A helical minibinder against a mycobacterial ATP-binding protein

The target is an ATP-binding protein from Mycobacteriaceae, possibly a single domain of it: MAVVTWDLDVTTGRHTLDQIHRALERFWSAHSRIPEMVRLQMEIACTEIGANIVAYASDGRPVRMRMELRCRPDRVHIDFIDDGMPADVDLTAVTMPGEWAEHGRGLAMARAVLDRLSYRRSAVANHWTLVSEGFTREVAPAF

The starting binder has 86 residues: DEDEEDEEEEEELEEMLRILSRKKNKLKKQVLKLLREVKKSTGEDKKKKKKELKKLAREMFGALKDREEIEEERRERRRRRRRRRR

This is the structural model for those sequences.
């Protein structure tokens, strides 16, 4: 099974959430065995992460964002990579800095629907890794 | 007066953002609560709650998109004002 490395590579703006949702729809169409609840959970998580990334463009500087989608045998893995400013995030703690309180609710929701949400900052990029709950391989429906 | 009109426009967009933020946050709380309820439920109750969850999630996505559209309009108007002051 071929793994798609780069499925979306855009500069953020007013259409970013739509672009993310369209990429997800294409991905679901290519991987019909992914259960509907996993799709919804990933849509919720990707929407929250995407909204957080777009927020770094609020000072008039769009960022470059890449989104990689992969269907593992029993899980979906999605990575977001953006060249925005570092997020001041500690995913192991419950608290977020002041003006991040609204974004903290979104990150809490993403964590609630995912098996794992990870954040890393390199010198040049933010990396978000989203791992779905596990699912059994769906058996082809009986007719 | 351009300055007064600009200030009124900014206030209007800020009020729209406040309304959309409240709607968004309310929907997020409802979605999160329902996600937990779905995990605890079984049978027909679970199917019913999954349908409701899907509907609420779609409303939440819409609210997030609407808010981003208003934010971008606000950013665009601020850029126009800066250009006029040059």
């Amino acid at each position: 099974m071929a793994v798609v490395t780069w499925d979306l590579d855009v500069t953020t703006g007013r259409h970013t959430l739509d672009q993310i949702h369209r990429a997800l729809e294409r991905f679901w169409s290519a991987h019909s065995r992914i259960p509907e609840m996993v799709r919804l959970q990933m849509e919720i998580a990707c929407t929250e992460i995407g909204a957080n990334i777009v927020a770094y463009a609020s000072d008039g500087r769009p960022v470059r964002m890449r989104m990689e989608l992969r269907c593992r045998p029993d899980r979906v893995h999605i990575d977001f990579i953006d060249d925005g400013m570092p997020a001041d995030v500690d995913l192991t703690a419950v608290t977020m800095p002041g003006e991040w309180a609204e974004h903290g609710r979104g990150l809490a929701m993403a964590r609630a629907v995912l098996d794992r949400l990870s954040y890393r900052r390199s010198a040049v990029a933010n990396h978000w890794t989203l791992v779905s709950e596990g699912f059994t391989r769906e058996v082809a429906p009986a007719f | 007066d351009e300055d007064e009109e600009d200030e009124e426009e900014e206030e209007e967009l800020e009020e729209m953002l406040r309304i959309l933020s409240r709607k968004k946050n309310k929907l997020k709380k409802q979605v999160l609560k329902l996600l937990r309820e779905v995990k605890k439920s079984t049978g027909e109750d679970k199917k019913k709650k999954k349908k409701e969850l899907k509907k609420l999630a779609r409303e939440m996505f819409g609210a997030l998109k609407d808010r981003e559209e208003i934010e971008e309009e606000r950013r665009e108007r601020r850029r126009r004002r800066r250009r006029r002051r040059r």

The site is largely helical. On the target, Leu40, Ile44 and Met109 offer nonpolar surface, with charged residues such as Arg14, Asp18, Glu48, Glu102 and Arg105 around them. The binder meets it with two helices, the first bearing Lys24, Lys28 and Val31, the second Ala57, Met60, Phe61 and Lys65. All structures here are modelled, and each effect on binding is a computational judgment of the interface, not a measurement.

The first design, K28I/K39Y/K47R, is predicted to bind far more weakly than the start. Binder Lys28 originally pairs with target Glu48 and lies against Met109, while binder Lys39 and Lys47 contribute little contact. Isoleucine cannot keep that salt bridge, but the design has no reliable bound model, so the cause cannot be traced to any one replacement.

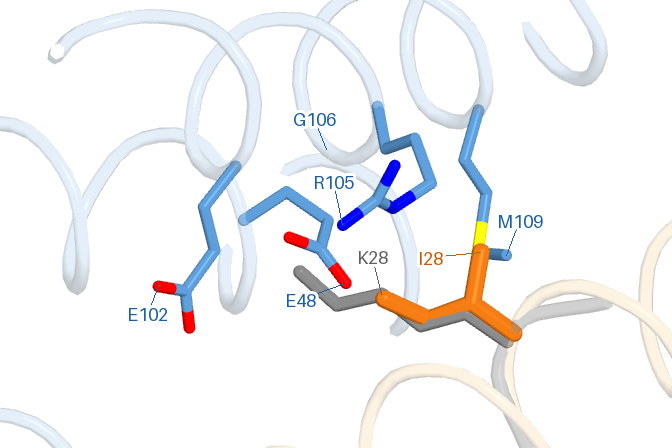
K28I laid onto the starting pose near target Glu48, Arg105 and Met109, with the old side chain gray, the new one orange and target residues blue. The close-ups each come from a single predicted structure, whose polar contacts are dashed; a bond that most other predictions lack is treated as absent in the text.

N25Y/M60V leaves predicted binding about the same. The ring of binder Tyr25 reaches target Gly98 and Arg105, beyond the glancing contact of asparagine. Meanwhile the short Val60 gives up methionine's hold on target Ile44 and only brushes Met109. The gain and the loss may cancel, and the start remains the best design so far.

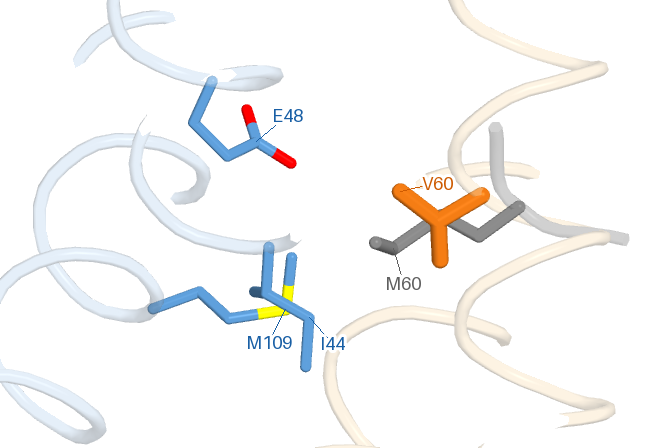
M60V beside target Ile44, Glu48 and Met109.

For K50A/A57F/F61M, the predicted effect is strongly negative. Binder Phe61 spans target His21, Glu43, Ile44 and Thr47, of which methionine keeps only Thr47. The new Phe57 covers much of that surface, along with target Leu40, while Ala50 loosens the contact with target Met37. A ring placed one helical turn earlier seems a poor substitute, though the three effects cannot be separated.

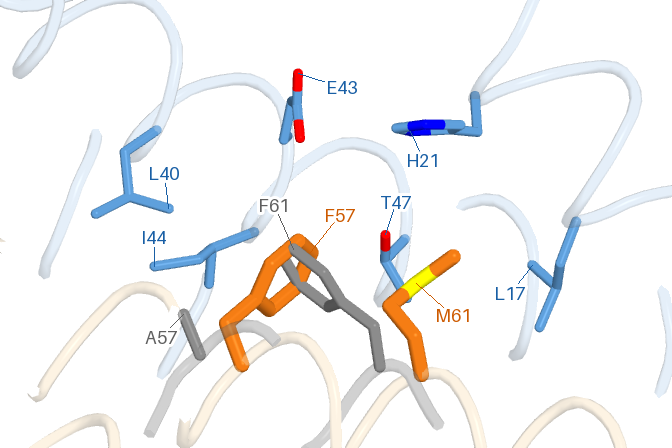
F61M and A57F among target His21, Leu40, Glu43, Ile44 and Thr47.

E69D/E72P is predicted to diminish binding. Both binder glutamates lie against target Arg14, and Glu69 forms a salt bridge with it. The shorter aspartate hardly reaches the arginine, proline makes no lasting contact, and the bridge from binder Glu76 also disappears. Proline lacks a backbone NH and tends to disrupt helices, which may compound the loss.

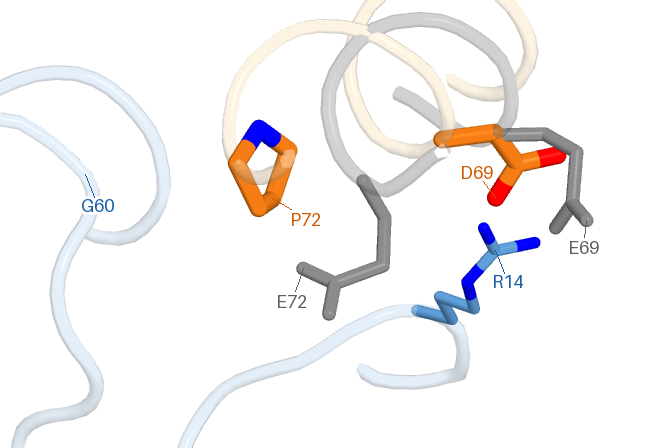
E69D and E72P near target Arg14 and Gly60.

The design with N25R/F61L is inferior by the score. Binder Arg25 gains a salt bridge to target Glu102, but Leu61 retains only Thr47 of the target residues that phenylalanine covered. Binder Lys65 also loses its hydrogen bond to target His21, and Glu69 its bridge to Arg14. These losses along the second helix may outweigh the new charge pair.

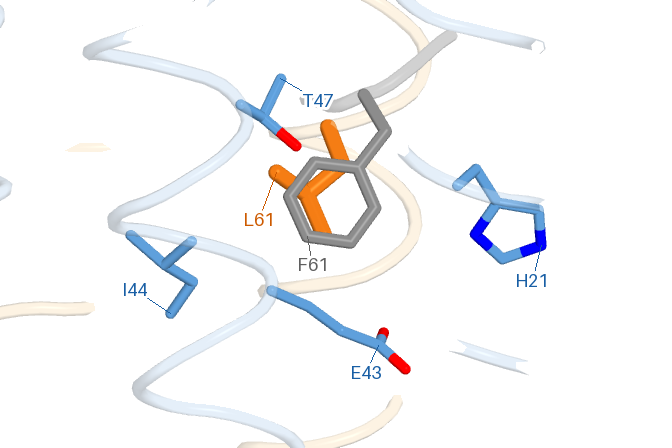
F61L facing target His21, Glu43, Ile44 and Thr47.

N25F/R67I/R75D is predicted to destabilize the complex greatly. Binder Phe25 settles against target Arg105, but Ile67 cannot form the salt bridge that Arg67 made with target Glu102. Asp75 makes no lasting contact where arginine had only a faint one. Binder Met60 also leaves target Ile44, and Glu68 leaves Val54, suggesting a looser fit along the helix.

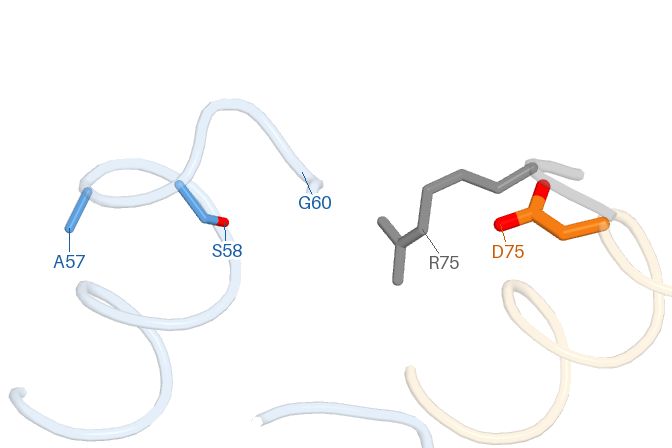
R75D near target Ala57, Ser58 and Gly60.

With V31Y/M60W/F61T, the predicted effect is roughly neutral. Binder Thr61 touches only target Thr47, but the other new side chains spread out: Tyr31 extends from target Met109 to Leu40 and Ile44, and Trp60 covers Ile44, Glu48 and Met109. These rings may make up for the missing phenylalanine, although the salt bridges from binder Lys24 and Lys28 are lost. The design is not kept.

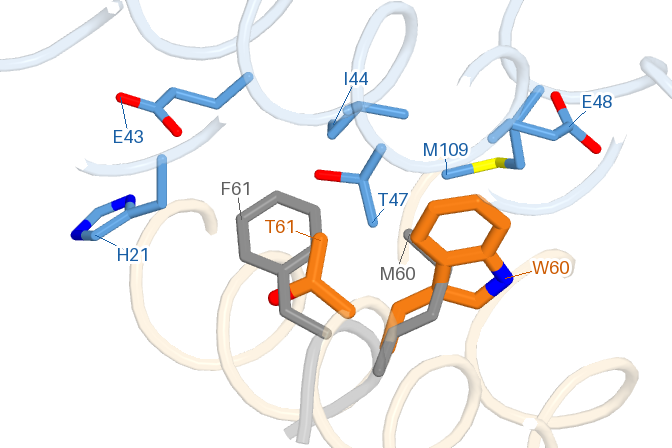
F61T and M60W with target His21, Ile44, Thr47, Glu48 and Met109.

K24A/L64W/R67H is level with the start by the score. Binder positions 24 and 67 both lose their salt bridges to target Glu102, while Trp64 lies across target Thr47, Glu48, Ala51 and Met109, far more contact than leucine made. Either those bridges matter little or the added packing compensates. The start still stands.

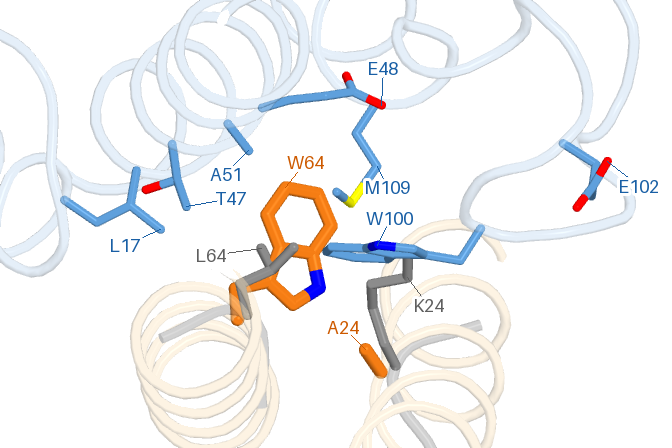
L64W and K24A near target Thr47, Glu48, Ala51, Glu102 and Met109.

K24H/E72F is predicted to bind more tightly and becomes the best design so far. Binder His24 trades lysine's bridge to target Glu102 for a hydrogen bond to Glu48, which binder Lys28 releases. Phe72 lies against target Arg14, as glutamate did, and an aromatic face suits arginine's flat, charged end. Binder Glu68 now hydrogen-bonds to the backbone of target Thr16, and Leu64 meets Thr47. Either replacement, or the resettling of their neighbors, could account for the gain.

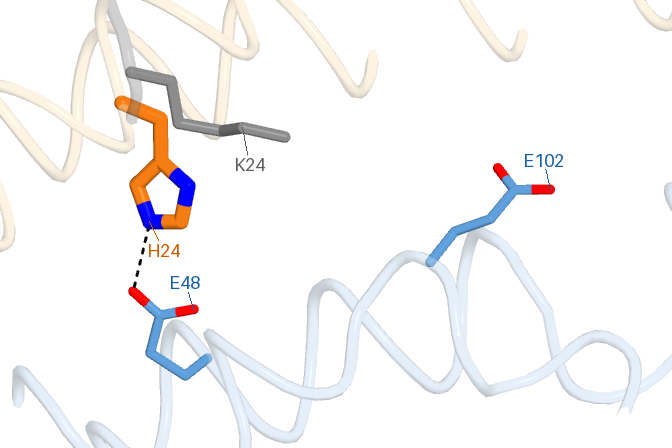
K24H with target Glu48 and Glu102.

On this new background, K28I/F61L/E68V makes little difference to predicted binding and is set aside. Binder Ile28 keeps lysine's contacts with target Arg105 and Met109, without its hydrogen bond to the Arg105 backbone. Leu61 holds target Ile44 and Thr47, while Val68 touches Leu17 but cannot bond to the backbone there or at Thr16. New packing by binder Ala57 on target Leu40, and Phe72 on Val54, may offset the losses.

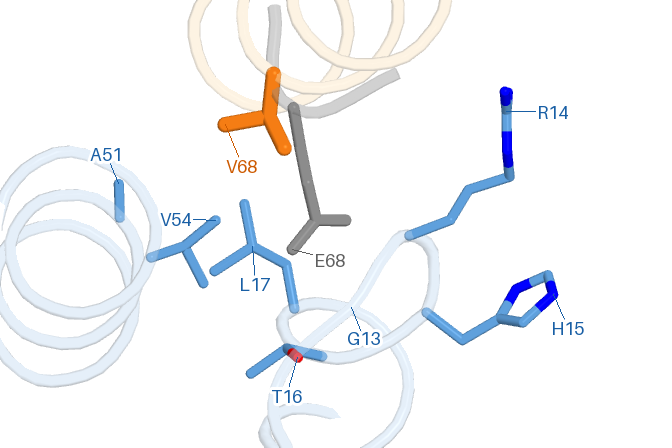
E68V beside target Arg14, Thr16, Leu17 and Val54.

K28H/R75A is likewise predicted to bind about as well as the best design so far, and is not kept. Binder His28 preserves the hydrogen bond to the backbone of target Arg105 and the contact with Met109. Ala75 rests against target Gly60 instead of bonding to its backbone. Neither position appears to depend on a long, positive side chain here.

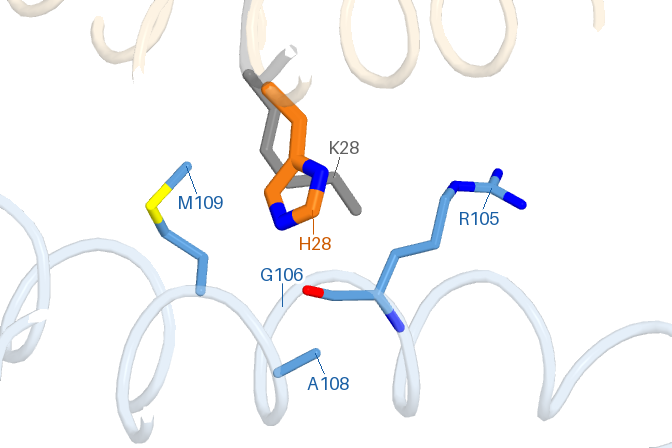
K28H near target Arg105, Gly106 and Met109.

The predicted effect of R67Y/R75E is negative. Binder position 67 makes only faint contact before and after, while Glu75 loses the hydrogen bond to target Gly60 and, unlike alanine, does not stay against it. Binder Lys65 also draws away from target Asp18 and His21, and Leu64 from Thr47. These indirect losses may matter more than the local ones.

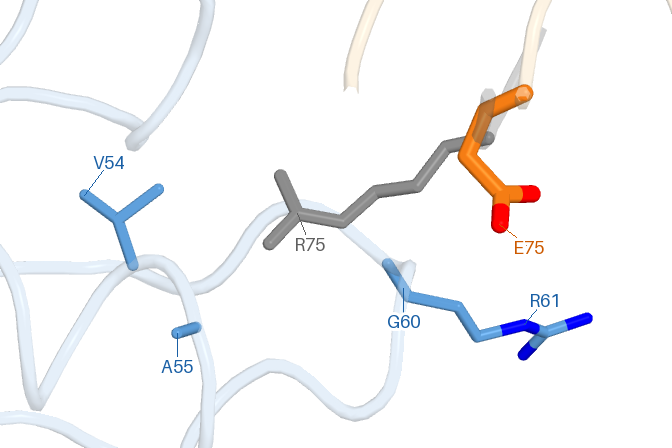
R75E near target Val54, Ala55, Gly60 and Arg61.

K39N/A57F/L64S is predicted to bind more weakly. Binder Asn39 drops the salt bridge that lysine makes with target Glu133 on this background, and Ser64 scarcely reaches target Thr47. Phe57 adds contact with target Leu40 and Glu43, but binder Met60 loses Ile44 and Phe61 loses Glu43. Met60 also lost Ile44 in the earlier Phe57 design, so the ring may crowd its neighbors.

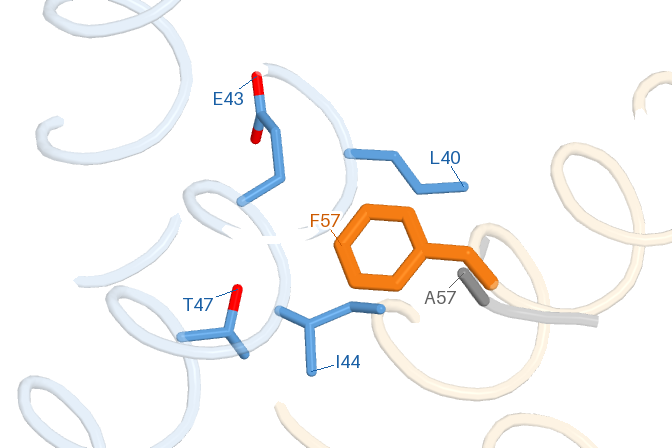
A57F against target Leu40, Glu43, Ile44 and Thr47.

K65E/F72L is inferior by the score. Binder Lys65 lies along target Leu17 and His21 and pairs with Asp18, whereas glutamate keeps only Leu17 and brings a like charge toward the aspartate. Leu72 still touches target Arg14 and adds Val54 and Gly60, but the binder shifts and its Glu68 loses the bond to target Thr16. The charge reversal is a plausible cause, though it is not tested alone.

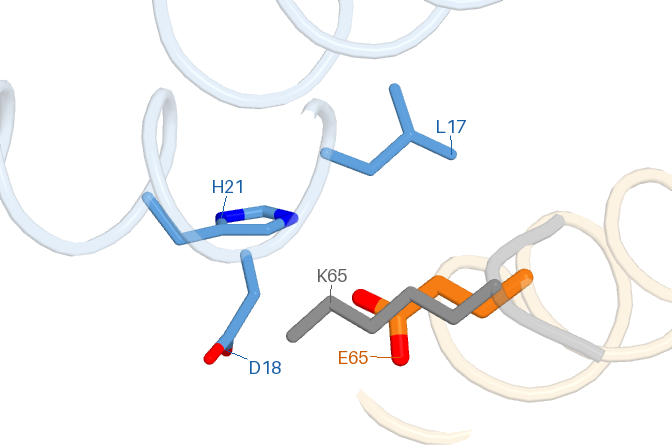
K65E facing target Leu17, Asp18 and His21.

N25W/F61N is predicted to diminish binding. Binder Trp25 lies against target Arg105, but the small, polar Asn61 keeps only target Thr47, giving up His21, Glu43 and Ile44. Binder Glu68 also lets go of target Arg14 and Thr16. Unlike the Thr61 design, this one adds no nearby bulk to cover Ile44, which may explain the difference.

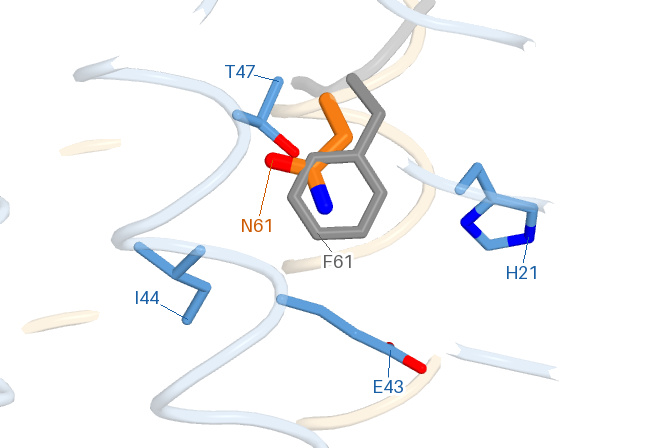
F61N with target His21, Glu43, Ile44 and Thr47.

With V38M/L64R/E68S, predicted binding is much weaker. Binder Met38 gains contact with target Met37, but Arg64 moves from target Thr47 to Ala51, and Ser68 is too short to keep glutamate's bonds to the backbone of target Thr16 and Leu17. Binder His24 loses target Glu48, and Lys65 loses Leu17 and His21. The decline probably reflects this widespread loosening.

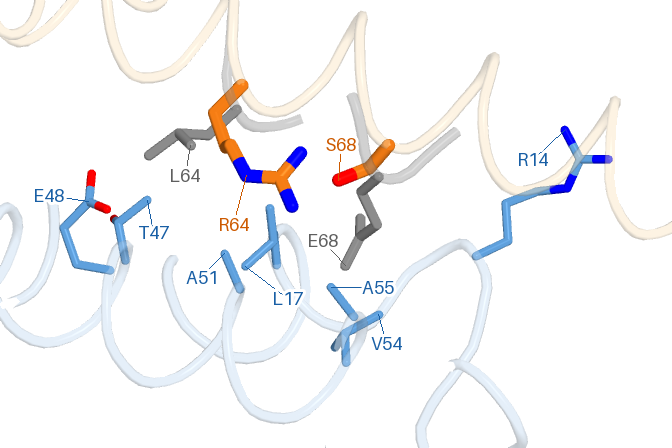
E68S and L64R near target Arg14, Leu17, Thr47 and Ala51.

L64T/E68Y is predicted to destabilize the complex. Binder Thr64 still touches target Thr47. Tyr68 exchanges the backbone bonds at target Thr16 and Leu17 for one at Gly13, while contacting Arg14, Leu17 and Val54. Elsewhere, binder His24 loses target Glu48, Ala57 loses Ile44 and Lys65 loses Leu17. The large ring may seat the helix less well, and threonine also favors helices less than leucine does.

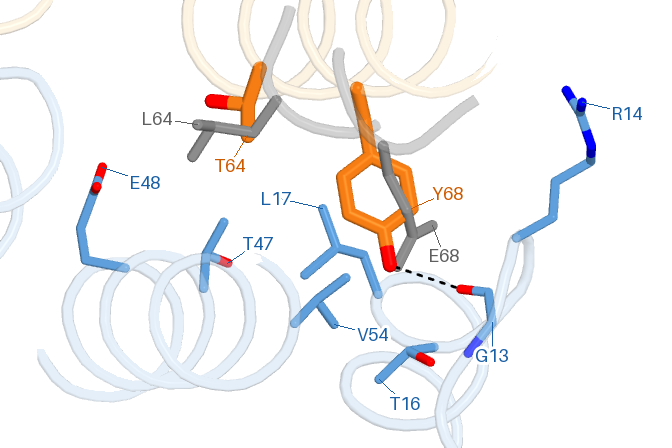
E68Y and L64T near target Gly13, Thr16, Leu17, Thr47 and Val54.

K28Q/F61L/E68Q brings no clear change in predicted binding and is not carried forward. Binder Gln28 hydrogen-bonds to target Glu48 instead of the Arg105 backbone and stays against Met109. Leu61 again holds target Ile44 and Thr47, while Gln68 touches Leu17 and Val54 without the backbone bonds. The resemblance to the Val68 design suggests that those bonds can be traded for packing elsewhere.

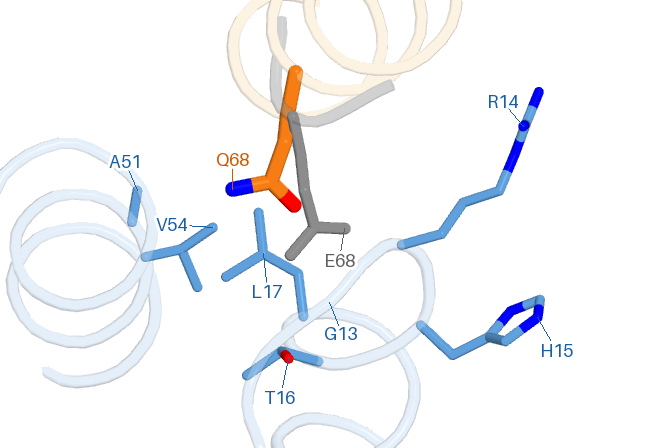
E68Q beside target Thr16, Leu17 and Val54.

N25D/K28I/R75D is predicted to boost binding and becomes the best design so far. Binder Asp25 forms a salt bridge with target Arg105, which asparagine only grazed. Ile28 keeps lysine's packing against Arg105 and Met109, losing a backbone hydrogen bond but removing a positive charge beside the arginine. Asp75 rests against target Gly60, and binder Arg79 takes over the bond to that backbone. The new charge pair is an appealing explanation, but no design isolates it. K28I and R75D each appeared earlier in much poorer designs, so their value may depend on the accompanying residues.

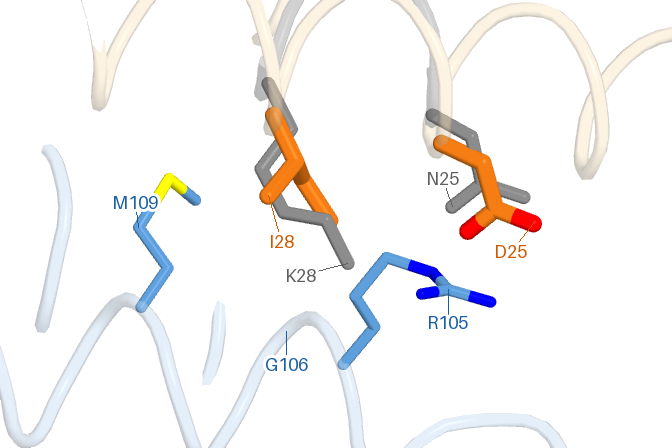
K28I and N25D with target Arg105, Gly106 and Met109.

The best design overall carries K24H/N25D/K28I/E72F/R75D. Its interface is modelled with confidence, and it is predicted to bind far more tightly than the start: DEDEEDEEEEEELEEMLRILSRKHDKLIKQVLKLLREVKKSTGEDKKKKKKELKKLAREMFGALKDREEIEFERDERRRRRRRRRR

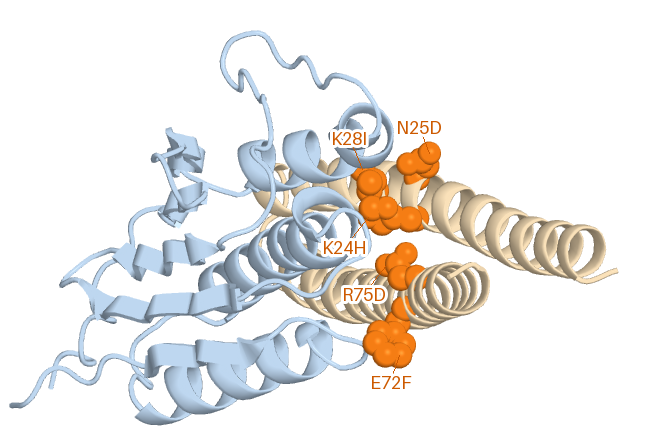
The whole final complex, with the target pale blue, the binder pale orange and the side chains that differ from the start as orange spheres.

For this target, the predictions favor a nonpolar center with well-matched polar edges. Binder Ile28, Val31, Leu32 and Met60 cover target Met109, Leu53 meets Met37 and Leu40, and Ala57, Met60 and Phe61 surround Ile44. Phenylalanine gives the broadest contact at binder position 61, and smaller residues there at best break even alongside other replacements. Position 57 appears to suit a small side chain, and position 64 a sizeable nonpolar one, leucine or tryptophan, against target Thr47.

At the edges, the favored binder has histidine at 24 to bond with target Glu48, an acid at 25 for Arg105, lysine at 54 for Glu36 and lysine at 65 for Asp18. Binder Glu68 bonds to the backbone of target Thr16 and Leu17, though valine and glutamine are tolerated in combination, while Glu69 and Phe72 engage target Arg14. The predictions argue against an acid at binder position 65, a bulky ring at 57, proline at 72, polar or charged residues at 64, and serine or tyrosine at 68. Each of these lessons comes from replacements made together, so it is firmest in the setting where it was seen.